Designing a minibinder against an anti-sigma F factor antagonist

The target, the anti-sigma F factor antagonist from Carboxydothermus: MEKEVKNKVLFVRITGEVDLKEADRLRREVDEIIENYPVKDIVFNLKNVDFIDSSGLGVILGRFKKIRSLGGRVYLASTNEKIKKILELSGFFRIMKGISREEEVWEEKAYEA

The starting binder, a helical chain of 63 residues: SSEMRDDLRALLEFLAERFGVSSLADQSPDELREIAARIMGGFFEPRPEEEELIEEVIEDIRA

Folding the sequences together gives this model.
């Protein structure tokens, strides 16, 4: 898992499975950054994610609620067809913005600014 | 951990609302297990450690 903060956007780049262990690590590390850095928005880059379970979905939703309370948005980037279907069926795209590449967040913020 | 339980509870509530379940607190433990299995099982198969955490969430909802 790679993390980068740029211009108040936290990029979280995940590889492999977002299972109970990875979800717990994600929760701790993302929350620490939100608490210690000026973060308004999150981009979850899912390009290399091939599995996500209820723990993974729960952590993403939990971070969405924290970011929403700060007035920010959550973006879900580069999902494959399997992960995209899970996110669609769960209703995550109704509250989080799907983008094709993480760099598109800058276009989204420029439009909304 | 309690934070992981909070996240899973929020997920269960989010999914239940999407599928028309009006209140989790009004459901019996068996009904909550059925709802969790139907909703979460429809997307993926729970692993043993997730099942234990789901049971803890059910107990928290009923508390």
């Amino acid at each position: 898992m790679e993390k980068e903060v740029k211009n108040k956007v936290l990029f979280v780049r995940i590889t492999g499975e977002v299972d109970l262990k990875e979800a717990d690590r994600l929760r701790r590390e993302v929350d620490e950054i939100i608490e210690n850095y000026p973060v308004k928005d999150i981009v979850f880059n899912l390009k290399n994610v091939d599995f996500i379970d209820s723990s993974g979905l729960g952590v993403i939703l939990g971070r969405f609620k924290k970011i929403r309370s700060l007035g920010g948005r959550v973006y879900l980037a580069s999902t494959n067809e399997k992960i995209k279907k899970i996110l669609e069926l769960s209703g995550f795209f109704r509250i989080m913005k799907g983008i094709s590449r993480e760099e598109e967040v800058w276009e989204e913020k420029a439009y909304e600014a | 951990s309690s934070e992981m339980r909070d996240d899973l509870r929020a997920l269960l509530e989010f999914l239940a609302e999407r599928f028309g379940v009006s209140s989790l607190a009004d459901q019996s433990p068996d009904e909550l297990r059925e709802i969790a299995a139907r909703i979460m099982g429809g997307f993926f198969e729970p692993r043993p450690e997730e099942e234990e955490l789901i049971e803890e969430v059910i107990e928290d909802i009923r508390a």

The site on the target is mostly helical. Leu57, Leu61, Phe92 and Ile95 form a hydrophobic patch beside Gly58, with Asp53, Ser54 and Ser55 nearby. Another stretch contributes Glu17, Asp19, Leu20, Ala23, Asp24 and Arg27. Every structure and effect described here comes from computational prediction, and none has been measured. Each variant is compared with the parent sequence, the best binder found up to that point.

We begin with the binder's loop residue Phe43, which rests on the target's Leu89 and Ser90, and its Glu50, which hydrogen-bonds to the target's Ser54 and Ser55 beside Asp53. Is the Phe43→Asn/Glu50→Ala variant predicted to bind more strongly? No, it appears comparable, and the parent sequence stays. Both new side chains only graze the target. Either the lost contacts matter little, or removing a negative charge near Asp53 offsets their loss.

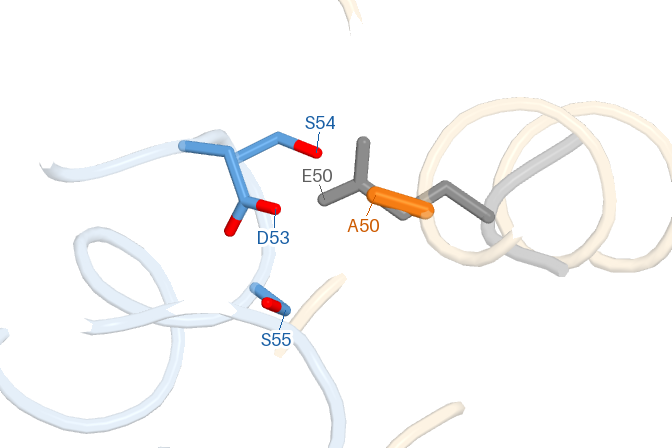
Glu50→Ala beside the target's Asp53, Ser54 and Ser55, with the old side chain gray, the new one orange and target residues blue. Dashes in these pictures mark polar contacts in a single prediction; the text follows the consensus of the predictions, so the two can differ.

Glu3, in the binder's first helix, lies against the target's Arg27, while Ile39, in the second, has no steady contact. Does Glu3→Gly/Ile39→Tyr help, hurt or change nothing in the prediction? It helps, and both mutations enter the parent sequence. Gly3 hardly reaches Arg27, which now hydrogen-bonds to the binder's Ser1, and Tyr39 has no steady partner at this stage. The binder's Met4 and Phe44 add contacts with the target's Ser55 and Ile86, respectively. The binder may sit better, but we cannot credit either mutation alone.

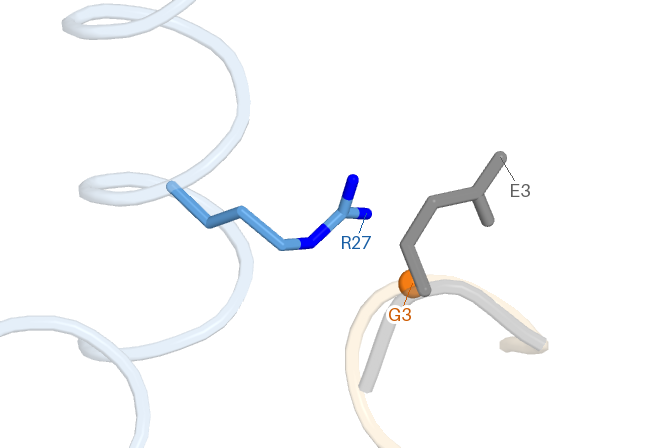
Glu3→Gly beside the target's Arg27.

Leu11, also in the first helix, nestles among the target's Ser54, Leu57, Gly58, Leu61 and Phe92. Would Leu11→Asp tighten or loosen the predicted grip? Loosen it greatly. No reliable bound arrangement emerges. The likely reason is that a carboxylate must shed water to enter this greasy patch and gets little in return.

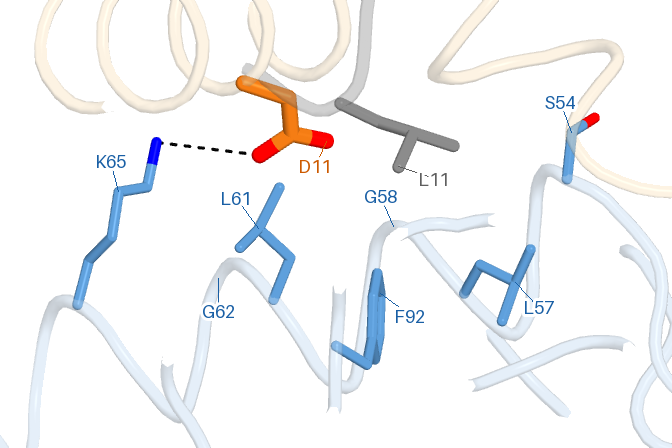
Leu11→Asp with the target's Leu57, Gly58, Leu61 and Phe92.

The binder's Met4 touches the target's Ala23, Asp24, Ser55 and Val59. Does Met4→Ala weaken or strengthen the modelled association? It does neither, and Met4 stays. Alanine only brushes the target's Asp24 and Arg27, and Arg27 trades its hydrogen bond with the binder's Ser1 for a salt bridge with Asp7. That exchange may compensate for the lost packing.

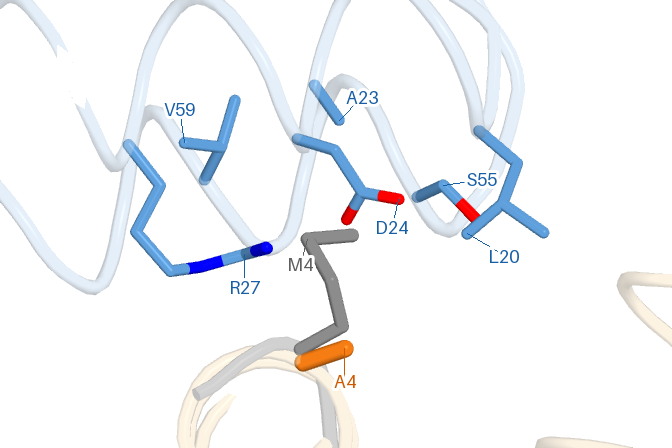
Met4→Ala near the target's Ala23, Asp24, Arg27 and Val59.

Now put a ring in the same place, where methionine reaches the target's Ala23, Asp24, Ser55 and Val59. Is Met4→Phe predicted to bind more strongly? No, it appears to bind more weakly. The ring leaves those partners for the target's Leu20, and the binder's Ser1 loses its hydrogen bond. Since alanine is tolerated, the trouble is probably rigid bulk that fits poorly.

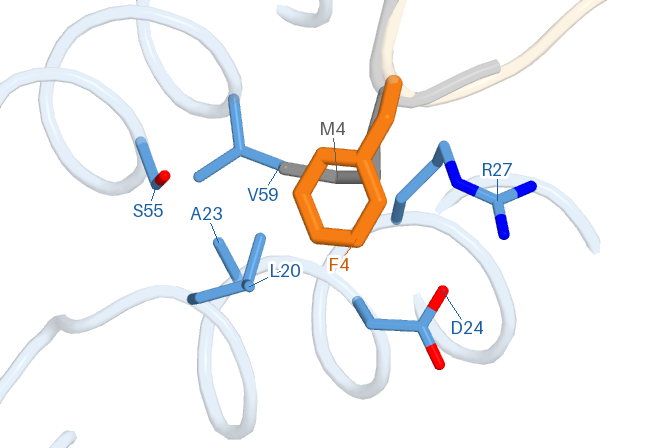
Met4→Phe near the target's Leu20, Ala23, Asp24 and Val59.

The binder's Leu11 shares the hydrophobic patch with Phe14, which covers the target's Leu61, Gly91, Phe92 and Ile95. How should we rate Leu11→Val/Phe14→Asp? It hurts the prediction badly, leaving no trustworthy placement for the binder. Valine has a shorter reach and suits helices less well, while aspartate puts charge on a nonpolar surface. Either or both could be responsible.

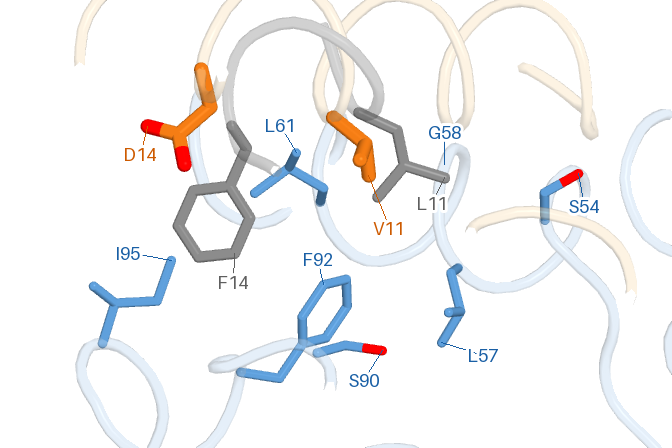
Leu11→Val/Phe14→Asp laid onto the parent's pose, near the target's Leu57, Leu61, Phe92 and Ile95.

Leu8, in the binder's first helix, leans on the target's Ser54. Would Leu8→Gln be expected to tighten or loosen the grip? Neither, likely, so the parent sequence stands. Glutamine keeps the contact and adds a hydrogen bond to Ser54, but the binder's Met4 and Glu50 lose their contacts with the target's Ser55. Gains and losses may simply cancel.

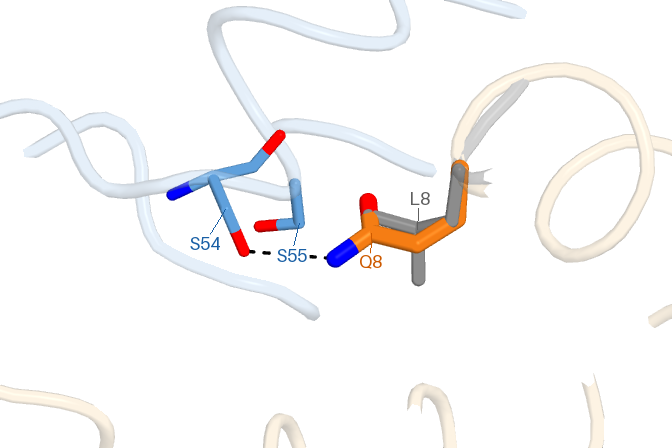
Leu8→Gln beside the target's Ser54 and Ser55.

Take Leu8 again, still against the target's Ser54. Does Leu8→Met weaken or strengthen the computed association? It strengthens it, and Met8 is carried forward. Methionine lies across both Ser54 and Ser55, so a flexible nonpolar chain seems to fit here better than a branched or polar one. The binder's Met4 shifts from Ser55 to the target's Arg27, and its Phe44 leaves the target's Leu57 and Ile86.

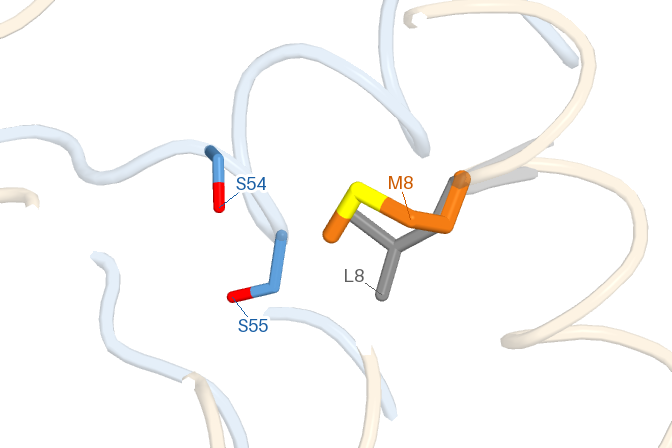
Leu8→Met beside the target's Ser54 and Ser55.

Glu50, in the binder's third helix, hydrogen-bonds to the target's Ser54 and sits near the like charge of Asp53. Is Glu50→Arg predicted to bind more strongly? No, more weakly. Arginine does form a salt bridge with Asp53, but the Ser54 bonds vanish, as does the bridge from the binder's Arg47 to the target's Glu17. Alanine also gave up those serine bonds in a variant that held level, so the likelier cost is a long cation disturbing Arg47.

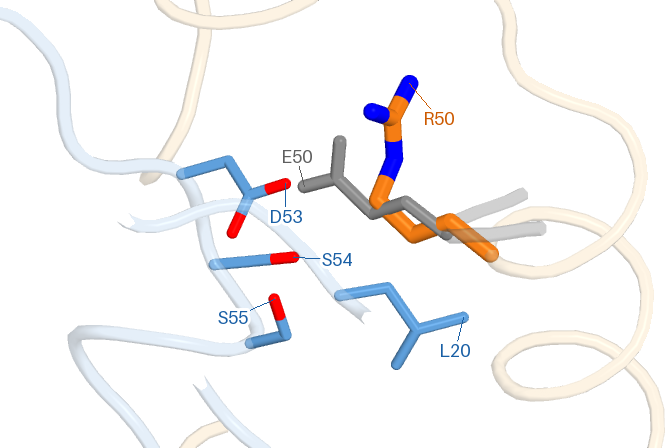
Glu50→Arg near the target's Asp53, Ser54 and Ser55.

In the current parent, Met4 meets the target's Ala23, Asp24, Arg27 and Val59, while Glu50 still bonds to the target's Ser54. Is Met4→Phe/Glu50→Asp expected to help or hurt? It hurts greatly. The ring settles on the target's Leu20 and Arg27, and the binder's Met8 slips off Ser55. Aspartate keeps a bond to Ser54 but remains near Asp53. The larger drop than with phenylalanine alone hints that aspartate adds a cost, although the parents differ.

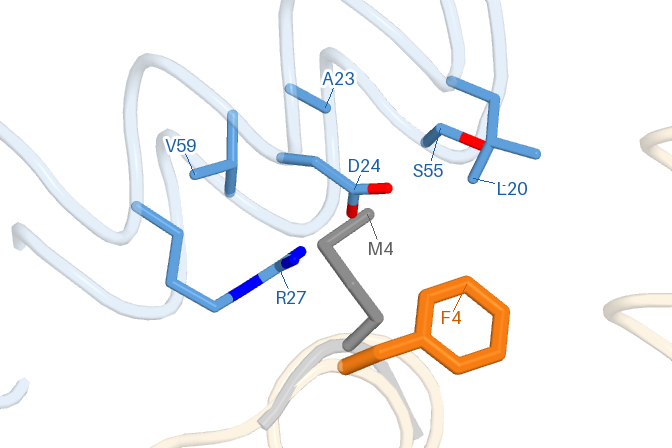
Met4→Phe near the target's Leu20, Ala23, Asp24 and Arg27.

Next door, the binder's Glu49 touches the target's Leu20, alongside Glu50 on the target's Asp53 and Ser54. Would Glu49→Met/Glu50→Asn tighten or loosen the modelled grip? Probably neither, and both glutamates stay. Neither replacement holds a steady contact, while the binder's Phe44 regains the target's Leu57. Again, the hydrogen bonds at position 50 look dispensable.

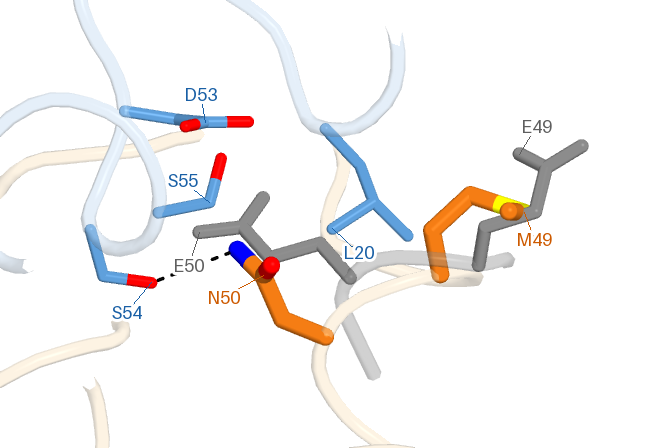
Glu49→Met/Glu50→Asn near the target's Leu20, Asp53 and Ser54.

Return to the first helix, with Met4 beside the target's Asp24 and Phe14 on the hydrophobic patch. Does Met4→Glu/Phe14→Tyr weaken or strengthen the predicted association? It weakens it. Glu4 loses methionine's packing and brings negative charge close to Asp24. Tyr14 keeps the ring's contacts and bonds to the backbone of the target's Gly91, but the binder's Arg18 loses its hold on the target's Leu89 and Ser90. Repulsion is a plausible cause, though tyrosine may share the blame.

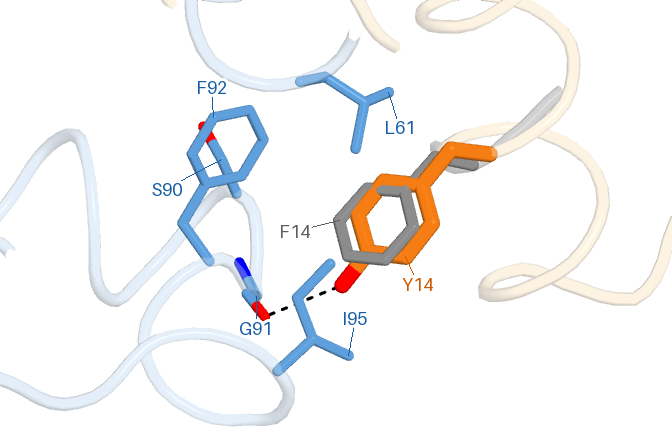
Phe14→Tyr with the target's Leu61, Gly91, Phe92 and Ile95.

Ala25 sits in a binder loop with no steady target contact. Is Ala25→Arg predicted to bind more strongly? Yes, it appears to, and Arg25 joins the parent sequence. Arginine finds no steady partner either, so the contacts do not explain the gain.

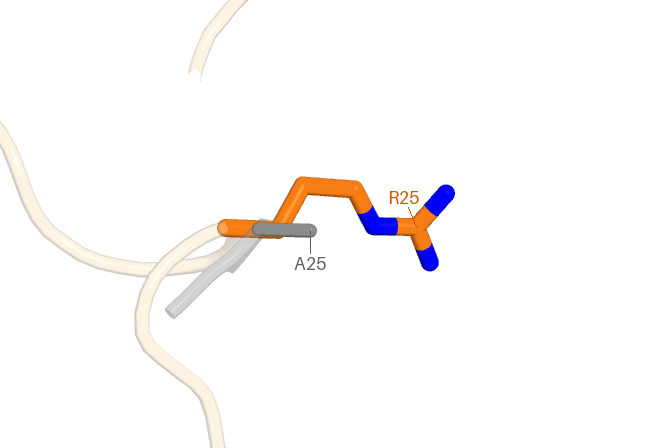
Ala25→Arg, with no target residue near enough to be drawn.

The binder's Asp7 lies over the target's Gly58 and Val59 and forms a salt bridge with Arg63, one turn from Met4 on the target's Ala23, Asp24, Arg27 and Val59. What is the predicted verdict on Met4→Val/Asp7→Glu? It hurts severely. Val4 moves to the target's Leu20, Asp24 and Ser55, while Glu7 keeps the bridge and also reaches Arg27. Branching at position 4 or extra length at 7 may unsettle the helix, but the contacts show no clear cause for so large a drop.

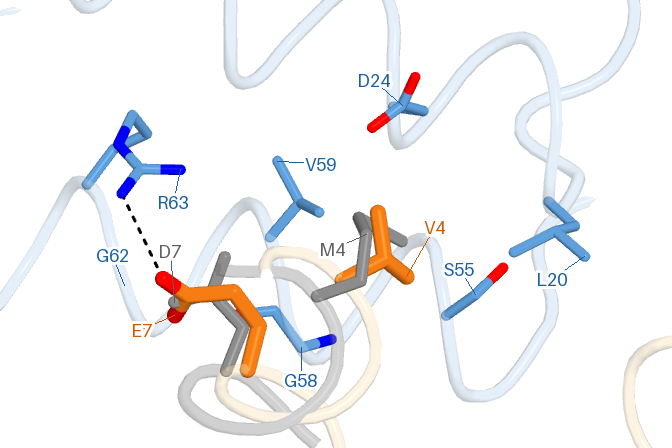
Met4→Val/Asp7→Glu near the target's Leu20, Asp24, Gly58 and Arg63.

The binder's Arg18 hydrogen-bonds to the backbone of the target's Glu88 and Leu89 and lies on Ser90 and Gly91, close to the positive Arg94. Would Arg18→Leu tighten or loosen the computed grip? Loosen it. Leucine touches only Arg94. The backbone bonds seem to be worth more than relief from the like charge.

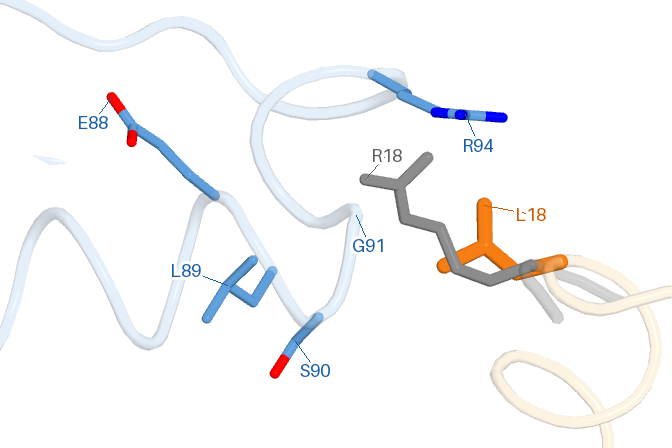
Arg18→Leu near the target's Glu88, Leu89, Ser90 and Arg94.

The binder's loop residue Phe44 by now touches only the target's Lys82, and Asp60, in the third helix, has no steady contact. Does Phe44→Ser/Asp60→Glu weaken or strengthen the predicted association? It strengthens it, and both mutations are kept. Neither new residue holds the target steadily. Removing an underused ring or adding helix-friendly glutamate might help the binder's own fold, but the contacts offer no explanation.

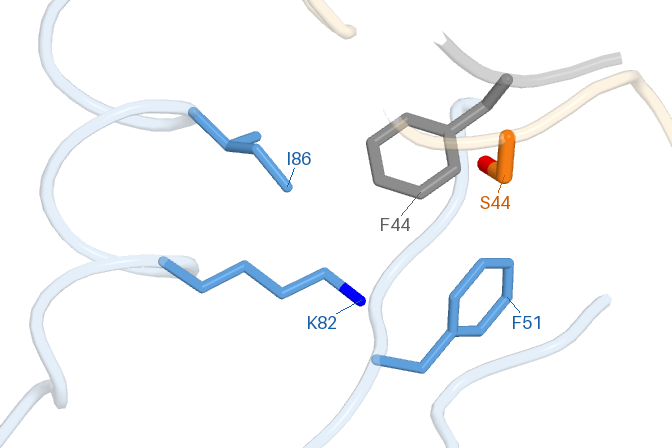
Phe44→Ser near the target's Phe51, Lys82 and Ile86.

The best design overall carries Glu3→Gly/Leu8→Met/Ala25→Arg/Ile39→Tyr/Phe44→Ser/Asp60→Glu and is predicted to bind far better than the start, with a confidently modelled interface. Its Tyr39 now lies against the target's Asp53, Ser54, Leu57, Ile86 and Ser90 and bonds to the Ser54 backbone, covering much of the surface that Phe44 once held.

Its sequence is: SSGMRDDMRALLEFLAERFGVSSLRDQSPDELREIAARYMGGFSEPRPEEEELIEEVIEEIRA

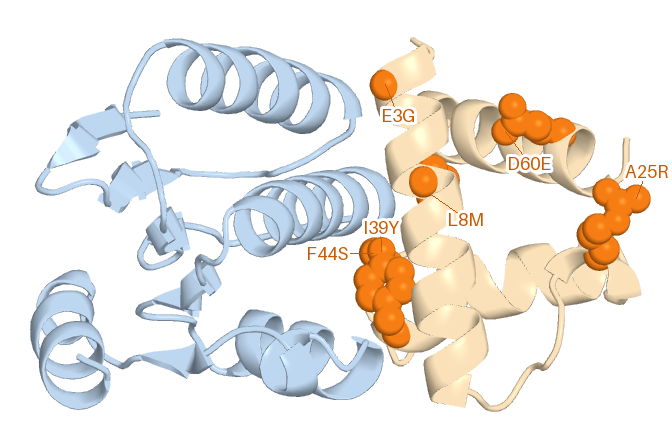
The final complex, with the target pale blue, the binder pale orange and the side chains that differ from the start as orange spheres.

So what does this target want? The predictions favor a binder helix that presents leucine at 11 and phenylalanine at 14 to the target's patch around Leu61 and Phe92, with no acid at either position. They favor methionine at 8 over the target's Ser54 and Ser55, and arginine at 18 to bond with the target's backbone. Position 4 accepts methionine or alanine, whereas phenylalanine fares worse, as do the paired variants containing glutamate or valine there.

The best model also uses Asp7 against the target's Arg63, Arg47 against its Glu17 and Asp19, and Tyr39 beside its Ser54, though none of these is tested alone. Position 50 appears tolerant of small neutral residues, but arginine and possibly aspartate are best avoided. Above all, the predictions favor preserving the hydrophobic fit, since an added salt bridge or hydrogen bond need not improve on it.